Client: The target is a putative reductase from Pseudomonadota.

Target sequence: MNIILYGINNCDSVKKARQWLAAQAIEHQFIDFKKQAPDENLIRQWLEQIELAQVLNKRSSTWRGLSIEEQAQAETTSGAIALMMQYPNLIKRPLLQHAGGIALGFDAALYTQLFCE

Starting antibody Fv, heavy chain (HC) and light chain (LC): VH: EVQLQESGPSLVKPSQTLSLTCSVTGDFVILSSWSWIRKFPGNKLEYMGYIDYRGSAYYHPSLKSRISITRDTSKNQYYLQLNSVTTEDTATYYCARRPLRYWGQGTSVTVSS VL: DIVLTQSPATLSVTPGDSVSLSCRASQSVVDYLHWYQQKSHESPRLLIKYASERASGIPSRFSGSGSGTDFTLSINSVETEDFGMYFCQQSRTWLYTFGGGTKLEIK

In silico complex, binder last:
Amino acid sequence: MNIILYGINNCDSVKKARQWLAAQAIEHQFIDFKKQAPDENLIRQWLEQIELAQVLNKRSSTWRGLSIEEQAQAETTSGAIALMMQYPNLIKRPLLQHAGGIALGFDAALYTQLFCE
Amino acid sequence: EVQLQESGPSLVKPSQTLSLTCSVTGDFVILSSWSWIRKFPGNKLEYMGYIDYRGSAYYHPSLKSRISITRDTSKNQYYLQLNSVTTEDTATYYCARRPLRYWGQGTSVTVSS
Amino acid sequence: DIVLTQSPATLSVTPGDSVSLSCRASQSVVDYLHWYQQKSHESPRLLIKYASERASGIPSRFSGSGSGTDFTLSINSVETEDFGMYFCQQSRTWLYTFGGGTKLEIK
Repeated sequence: MNIILYGINNCDSVKKARQWLAAQAIEHQFIDFKKQAPDENLIRQWLEQIELAQVLNKRSSTWRGLSIEEQAQAETTSGAIALMMQYPNLIKRPLLQHAGGIALGFDAALYTQLFCE
Repeated sequence: EVQLQESGPSLVKPSQTLSLTCSVTGDFVILSSWSWIRKFPGNKLEYMGYIDYRGSAYYHPSLKSRISITRDTSKNQYYLQLNSVTTEDTATYYCARRPLRYWGQGTSVTVSS
Repeated sequence: DIVLTQSPATLSVTPGDSVSLSCRASQSVVDYLHWYQQKSHESPRLLIKYASERASGIPSRFSGSGSGTDFTLSINSVETEDFGMYFCQQSRTWLYTFGGGTKLEIK
């Protein structure tokens, strides 16, 4: 069973997710966006299961630091994907990918339902 | 893989409540947003509304006074209730994951005396 | 509501022909325009997402183009299994709307 957790290593919610999985003895692959930015095909695969608005974090400081031209680029799906590839901090994290689908953010009750029920 | 299946009555009398269930396999209802869509005689499609991954529901304005979309994440199901139906509600009803990648087979509902 | 107008209502063609189906939006949907095929007694099948991206498993004879208000679905060398209804759908707003459809039928 392939369980992949995407995120940024020093993010509190990512750390909580990894600690929760370890406490349950659930093996997973962690992919740090800072070391391995997602490619276009991966993001398009996510968008088959979740909406762009769920994954593109316009409430982040990274988003607020973009120029007006860069923010306008996100109006199109192709432009939003390009921005997330260039600035992975725009991606809501952690992103958990497993056999049952994609979960965004860490929530212990949600993870319990996915792995323990 | 991901499968959705509508179930419920095929015939409902005017003024009654139409209740439909969507059973989901190969995905978790708690992880996604889930839609109800209907196709009228004549092939017109109407997006009725959805329940999002947090459990909040959103409804087509024309239906808002009589529609309810709910879910049961432990049964991996979500539901449509449409109150006070008329013959104009006769349609094929689909459940579908949002975004609309995966659709159920559809269930034909006739509203008739 | 964003109104999507599809034309023509019916296309009669012979297998091997190439065709184009039109979808016009009443206001800009940017690239949030998707195409579906629906055969008799089947559920809709996603063909093209975000104006031009083929969905997984869709043959390369299907392609999409356009942005803003004008969109086209093209089918190169129609095959017998391609006959049926085609719908466009916008997701620019949370309240999705659909076009009235184009029927692709054998000549």

All structures and outcomes here are computed predictions, untested by experiment.

The first step is HC L31I, numbering sequentially along each chain. Leu31, in CDR-H1, rests against target Gly101, Ile102, Ala103, Leu110 and Leu114. Does predicted binding rise?

Consultant: No, it stays flat. Ile31 gives up target Ile102 and Ala103 but keeps the rest, probably enough hydrophobic cover to compensate. The starting design remains the best so far.

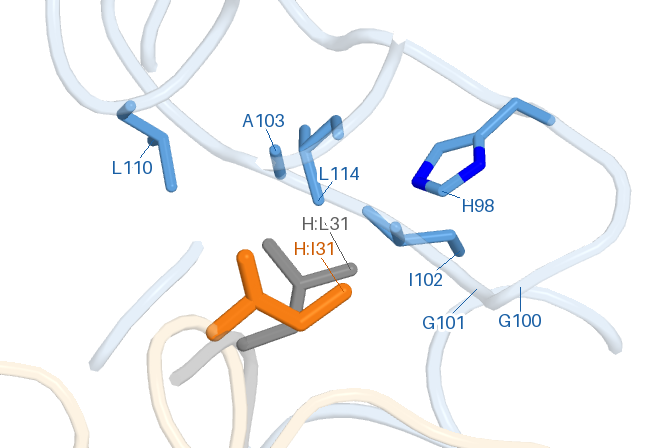
HC L31I near target Gly101, Leu110 and Leu114, with the old side chain gray, the new one orange and target residues blue. Dashes in these pictures mark polar contacts in a single prediction; a bond that most other predictions lack is treated as absent in the text.

Client: Take HC Y53L + HC R97G + LC D31G + LC Y32F. On the target, Tyr53 touches Gln54, Arg97 hydrogen-bonds to the Glu48 backbone and touches Gln49, Asp31 engages Thr76 and Thr77, and Tyr32 bonds to the Glu75 backbone. Would the modelled hold be firmer?

Consultant: No, far weaker, with no reliable placement of the antibody. Removing hydrogen-bonding groups from both chains may be too much, but no single swap can be blamed.

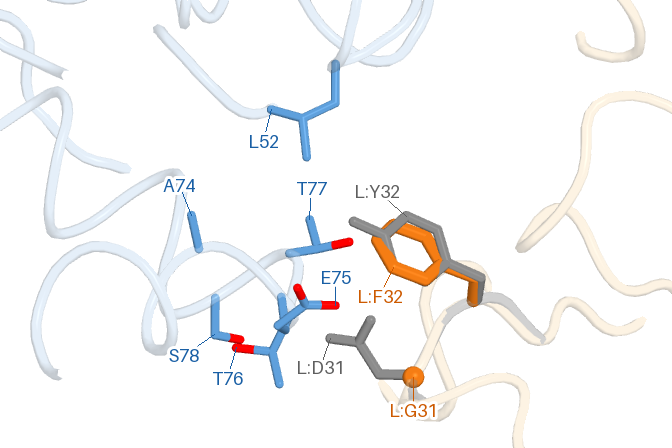
LC D31G + LC Y32F, overlaid on the earlier pose, near target Glu75, Thr76 and Thr77.

Client: LC Ser56, in CDR-L2, hydrogen-bonds to target Glu48. What is the expected affinity change for LC S56M?

Consultant: None to speak of. Met56 finds no lasting partner. The serine's bond seems dispensable, perhaps because HC Arg101 and LC Lys49 already pair with that glutamate.

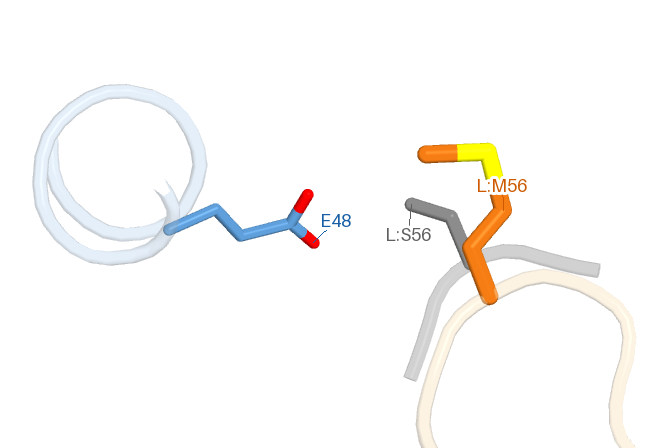
LC S56M beside target Glu48.

Client: Is HC R97M likely to harm binding? This is the CDR-H3 arginine that meets target Glu48 and Gln49.

Consultant: No, it is likely neutral. Met97 only grazes them. Elsewhere, HC Phe28 gains a backbone hydrogen bond with target Gly100 while HC Thr73 loses its bond to target Gln113, so gains and losses may cancel. We keep the starting design.

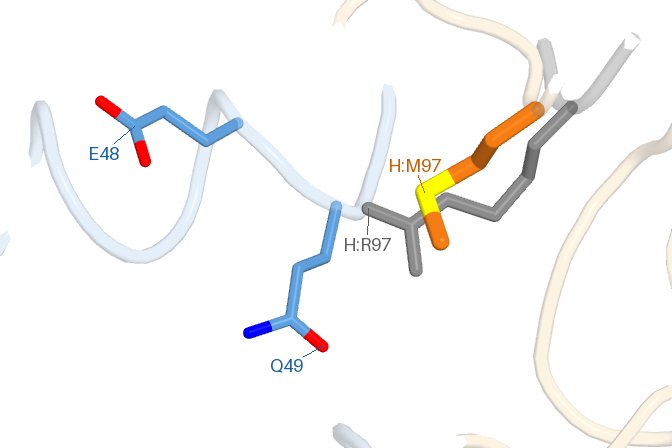
HC R97M beside target Glu48 and Gln49.

Client: Next is HC D27R + HC L31V + LC V30W + LC R92Y. Asp27 brushes target Gly100 and Gly101, Leu31 covers the hydrophobic patch, Val30 touches target Thr76, and Arg92 forms a salt bridge with target Glu75. Does computed binding rise?

Consultant: No, it falls sharply, and the complex has no dependable pose. Added bulk, a shorter side chain on the patch and the removed charge pair could each contribute.

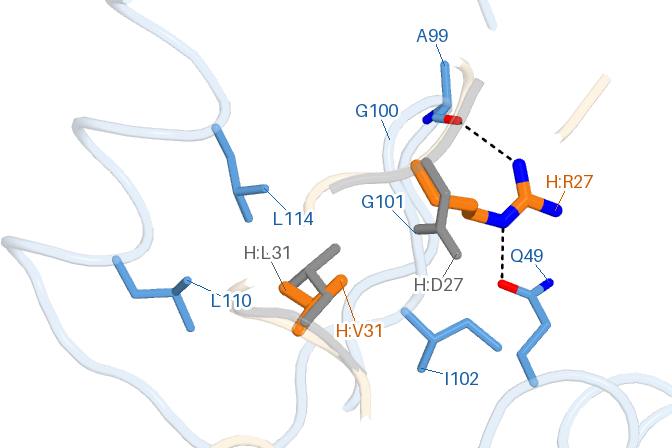
HC D27R + HC L31V near target Gly100, Gly101, Leu110 and Leu114.

Client: HC Ile30, in CDR-H1, lies against target Leu110 and Gln113. With HC I30Q, would the predicted grip be firmer?

Consultant: No, much less firm. This swap alone leaves the binding position uncertain. That target helix probably needs a nonpolar partner, since burying an amide against leucine costs hydrogen bonds to water without replacing them.

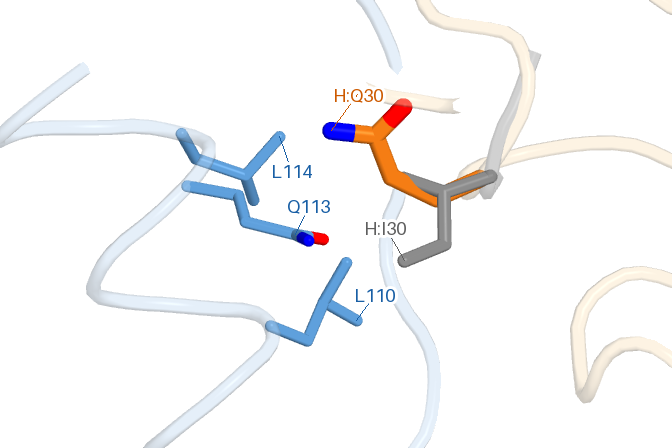
HC I30Q near target Leu110, Gln113 and Leu114.

Client: What affinity change is expected for HC F28S + HC R54S + HC S56R + LC Y32L? Phe28 touches target His98, Gly100 and Leu114, Arg54 and Ser56 have no regular partners, and Tyr32 bonds to the target's Glu75 backbone.

Consultant: A decrease. None of the new HC residues holds a contact, and LC Leu32 just skims target Thr77. HC Ile30 gains target Leu114, but HC Leu31 loses target Ile102 and Leu110. Losing the phenyl ring may unsettle CDR-H1, though that swap isn't isolated.

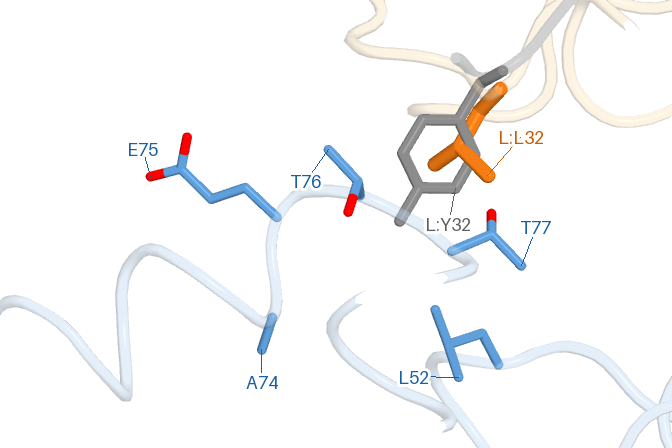
LC Y32L near target Glu75, Thr76 and Thr77.

Client: Is HC F28W likely to be harmful? It replaces the same ring on target His98, Gly100 and Leu114.

Consultant: No, it is predicted to help, and becomes the best design so far. Trp28 keeps target His98 and Leu114 and meets Gly101 in place of Gly100. Its broader ring plausibly covers more of the surface between the target's strand and helix.

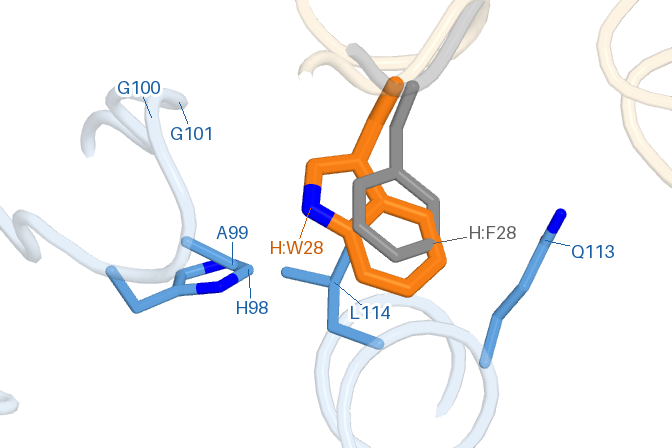
HC F28W among target His98, Gly100, Gly101 and Leu114.

Client: On that design, does predicted binding rise after HC D27N? Asp27 only brushes target Gly100 and Gly101.

Consultant: Yes, it rises, and we carry Asn27 forward with Trp28. Asn27 hydrogen-bonds to the target's Gly100 backbone. HC Trp28 adds a backbone-to-backbone bond there, and both it and HC Leu31 now lean on that glycine. Unlike aspartate, asparagine is uncharged and can donate a hydrogen bond, which probably lets the loops sit closer.

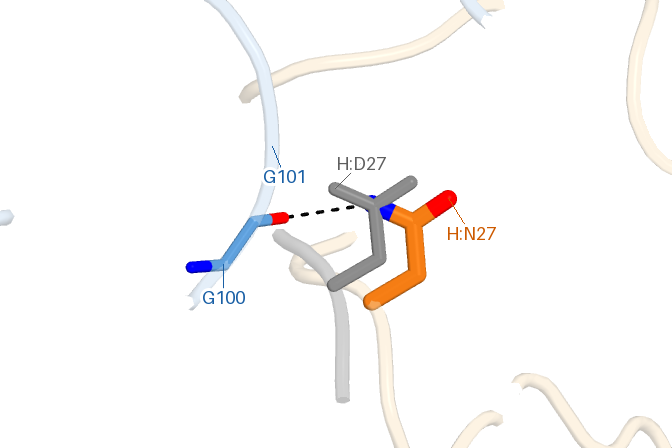
HC D27N beside target Gly100 and Gly101.

Client: HC Trp28 now touches target His98, Gly100 and Leu114, besides making that backbone bond. Would HC W28L hold more firmly in the predictions?

Consultant: No, about as firmly as before. Leu28 loses target His98 and Leu114 but keeps the packing and bond at Gly100. With Asn27 present, an aromatic ring appears optional. Trp28 stays.

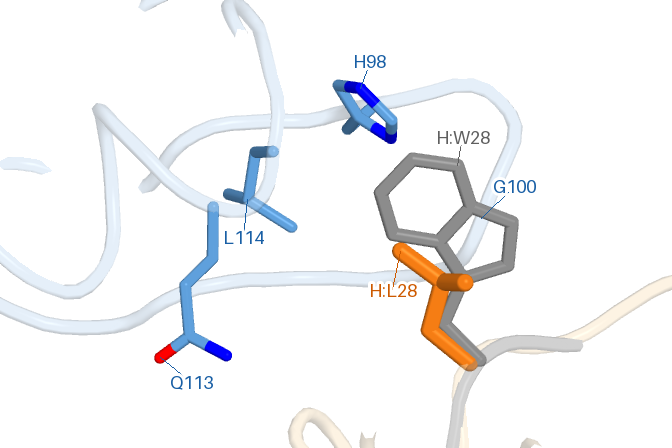
HC W28L near target His98, Gly100 and Leu114.

Client: What is the expected change for HC R54S + HC R97L + HC P99I + HC R101G? Arg54 has no regular partner. In CDR-H3, Arg97 meets target Glu48 and Gln49, Pro99 sits on target Ile50 and Glu51, and Arg101 pairs with target Glu48.

Consultant: A large decrease. Ile99 touches target Glu48, Ile50 and Glu51, but the other new residues engage nothing. HC Asn27 and LC Asp31 also lose their bonds to the target's backbone. Since Arg97 was replaceable alone, I suspect the lost salt bridge or the lost rigidity of proline, without being able to separate them.

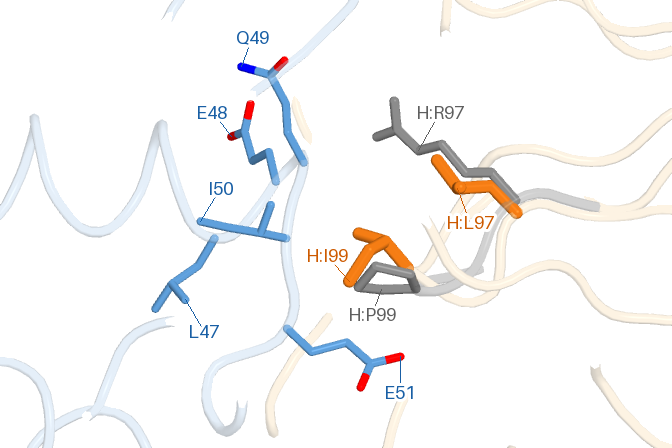
HC R97L + HC P99I near target Glu48, Gln49, Ile50 and Glu51.

Client: HC Ser33, in CDR-H1, makes no lasting target contact. Is HC S33Y likely to harm binding?

Consultant: Yes, it is likely harmful, so we keep serine. Tyr33 reaches target Gln54, and HC Pro99 gains target Gln49, but HC Tyr53 loses its own contact with Gln54. The two tyrosines may compete for the same space.

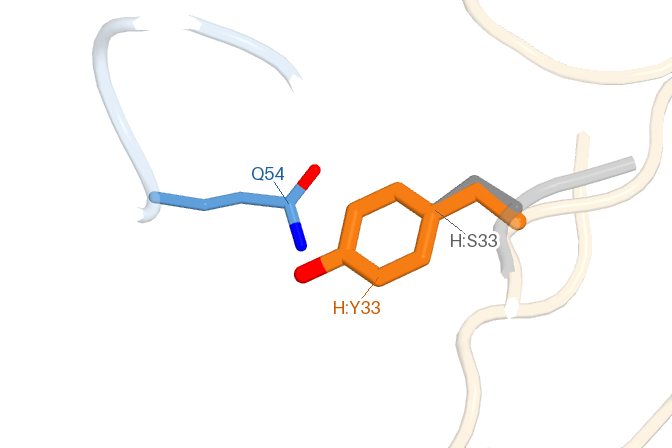
HC S33Y beside target Gln54.

Client: Does modelled binding rise after HC W28M, replacing the ring on target His98, Gly100 and Leu114?

Consultant: No, it stays level. Met28 loses target His98 but retains Leu114, Gly100 and the backbone bond. A long, flexible hydrophobic chain seems an adequate substitute, though no reason to replace Trp28.

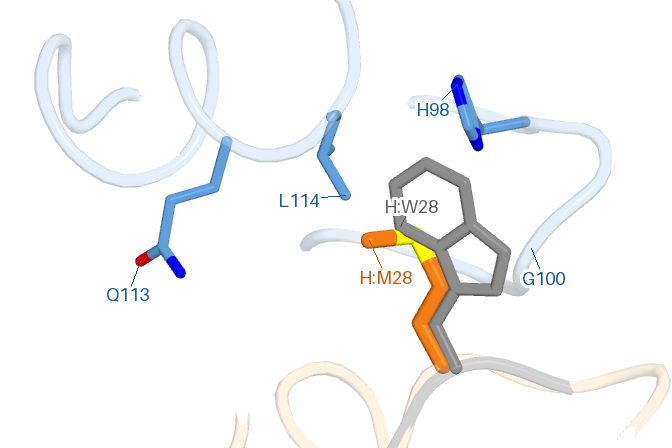
HC W28M near target His98, Gly100 and Leu114.

Client: Consider HC I30M + HC L31N + LC K49N + LC R92H. Ile30 touches target Leu110, and Leu31 spans target Gly100, Gly101, Ala103, Leu110 and Leu114. Framework Lys49 and CDR-L3 Arg92 pair with target Glu48 and Glu75, respectively. Would the predicted hold be firmer?

Consultant: No, far less firm. Met30 touches target Ala109 and Leu110, Asn31 keeps only Leu110, and both salt bridges disappear. HC Trp28 shifts from target His98 and Gly100 to Gln113. A polar residue on the hydrophobic patch and the missing charges are both plausible causes.

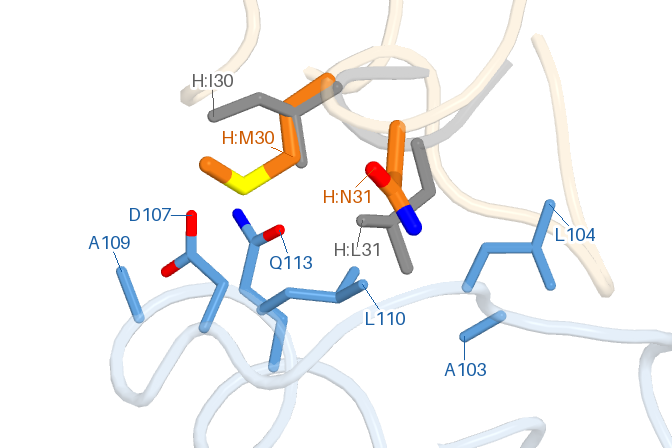
HC I30M + HC L31N near target Ala103, Ala109 and Leu110, with the old binder overlaid on the new pose.

Client: What affinity change is expected for HC W28V, again replacing the ring on target His98, Gly100 and Leu114?

Consultant: A decrease. Val28 keeps target Gly100, Leu114 and the backbone bond, just as methionine does, so the contacts don't explain the difference. Valine is shorter and branches next to the backbone, and may fill the space less well.

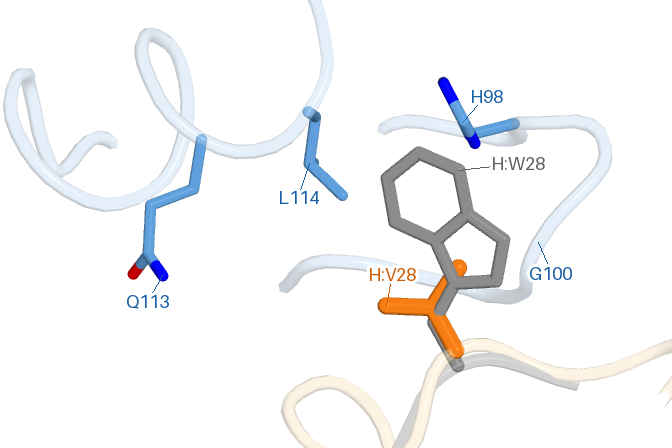
HC W28V near target His98, Gly100 and Leu114.

Client: Is HC L31G + HC R97K + HC R98Q + LC Y50L likely to be harmful? Leu31 covers the hydrophobic patch, Arg97 meets target Glu48 and Gln49, Arg98 forms a salt bridge with target Glu51, and Tyr50 rests on target Thr77.

Consultant: Yes, likely very harmful, and no trustworthy pose emerges. Glycine offers the patch no side chain and glutamine offers the glutamate no charge. Either might matter, as might the other swaps.

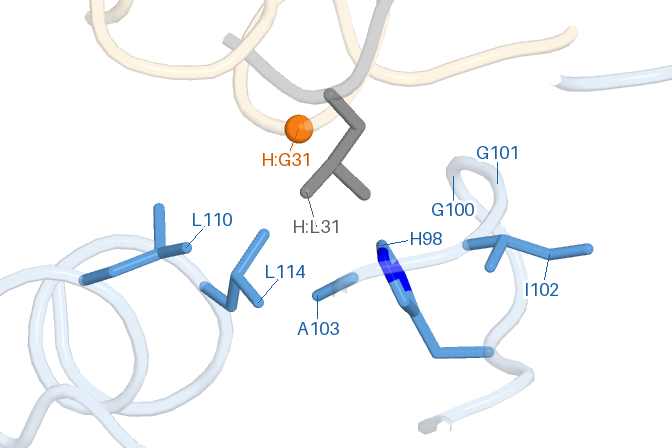
HC L31G near target Gly101, Ala103, Leu110 and Leu114.

Client: Now take HC S33Y + HC Y53S + LC Y32G + LC Y96F. Ser33 has no regular partner, Tyr53 touches target Gln54, Tyr32 meets target Thr77 and the Glu75 backbone, and Tyr96 hydrogen-bonds to target Glu51. Does predicted binding rise?

Consultant: Yes, it rises, making this the best design so far. Tyr33 takes over target Gln54, Ser53 and Gly32 touch nothing steadily, and Phe96 only grazes target Glu51. HC Pro99 replaces HC Arg97 against target Gln49. Because S33Y alone is unfavorable, the smaller Ser53 may be making room for it. The LC swaps could also contribute, though their lost hydrogen bonds offer no explanation.

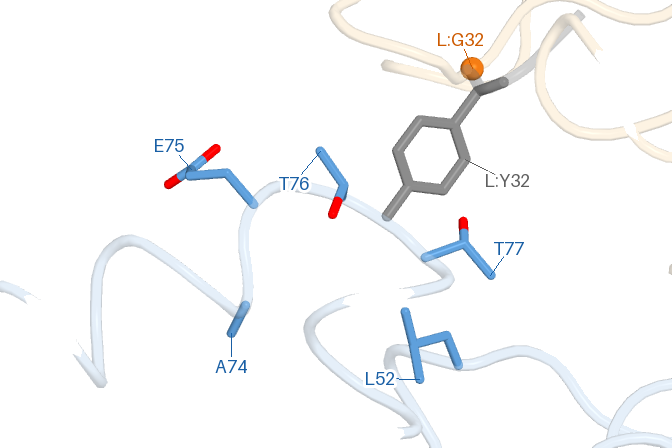
LC Y32G near target Glu75, Thr76 and Thr77.

Client: From there, would HC N27L + HC Y33L + HC R98V + LC Y50R give a firmer modelled hold? On the target, Asn27 bonds to the Gly100 backbone, Tyr33 touches Gln54, Arg98 pairs with Glu51, and Tyr50 rests on Thr77.

Consultant: No, a much weaker one. Leu27 and Leu33 hardly reach the target. Val98 still touches target Glu51, without a salt bridge, and Arg50 stays on target Thr77. The lost polar bonds probably contribute, but the swaps can't be judged individually.

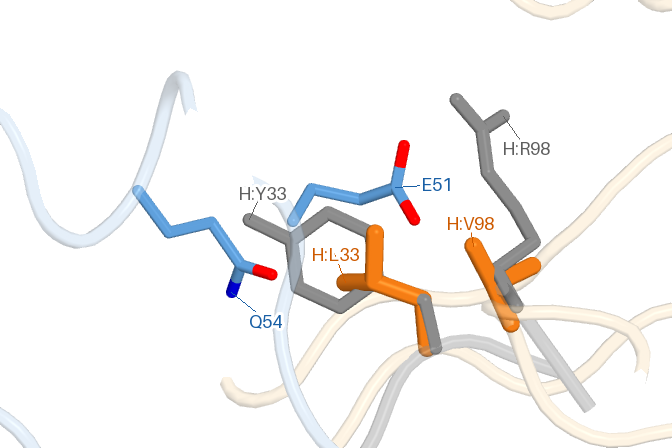
HC Y33L + HC R98V near target Glu51 and Gln54.

Client: Which design is best overall?

Consultant: The one carrying HC D27N + HC F28W + HC S33Y + HC Y53S + LC Y32G + LC Y96F. It is predicted to bind far better than the start, with a confidently modelled interface.

Its sequence is: VH: EVQLQESGPSLVKPSQTLSLTCSVTGNWVILSYWSWIRKFPGNKLEYMGYIDSRGSAYYHPSLKSRISITRDTSKNQYYLQLNSVTTEDTATYYCARRPLRYWGQGTSVTVSS VL: DIVLTQSPATLSVTPGDSVSLSCRASQSVVDGLHWYQQKSHESPRLLIKYASERASGIPSRFSGSGSGTDFTLSINSVETEDFGMYFCQQSRTWLFTFGGGTKLEIK

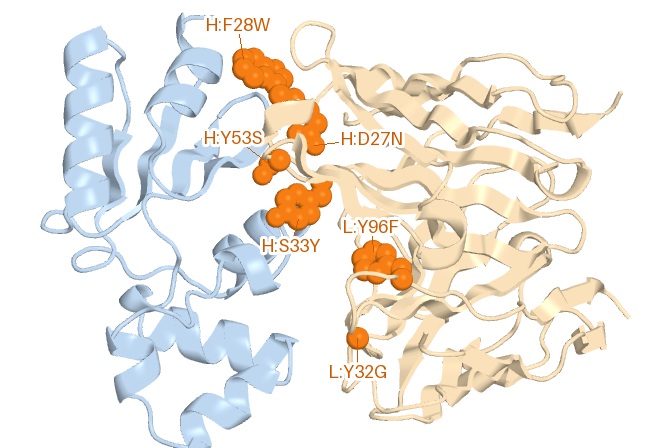
The whole final complex, with the target pale blue, the binder pale orange and side chains that differ from the start as orange spheres.

Client: What does this target want from a binder?

Consultant: The predictions favor hydrophobic CDR-H1 side chains against the target's His98 to Ala103 stretch and its Leu110 and Leu114 helix. That means isoleucine at HC 30, leucine or isoleucine at HC 31, and tryptophan, leucine or methionine at HC 28. Asparagine at HC 27 supplies a hydrogen bond to the target's Gly100 backbone. Near target Gln54, they favor tyrosine at HC 33 in combination with serine at HC 53, glycine at LC 32 and phenylalanine at LC 96.

They also favor keeping the charge pairs: HC Arg101 and LC Lys49 with target Glu48, HC Arg98 with target Glu51, LC Arg92 with target Glu75, and LC Glu53 with target Arg44. HC Pro99 on target Ile50, and LC Val30, Asp31 and Tyr50 around target Thr76 and Thr77, complete the interface. None of these is changed alone, so their individual worth is less certain.

The predictions argue against glutamine at HC 30, valine at HC 28, tyrosines at both HC 33 and HC 53, and combinations that strip away salt bridges or the hydrophobic cover at HC 31.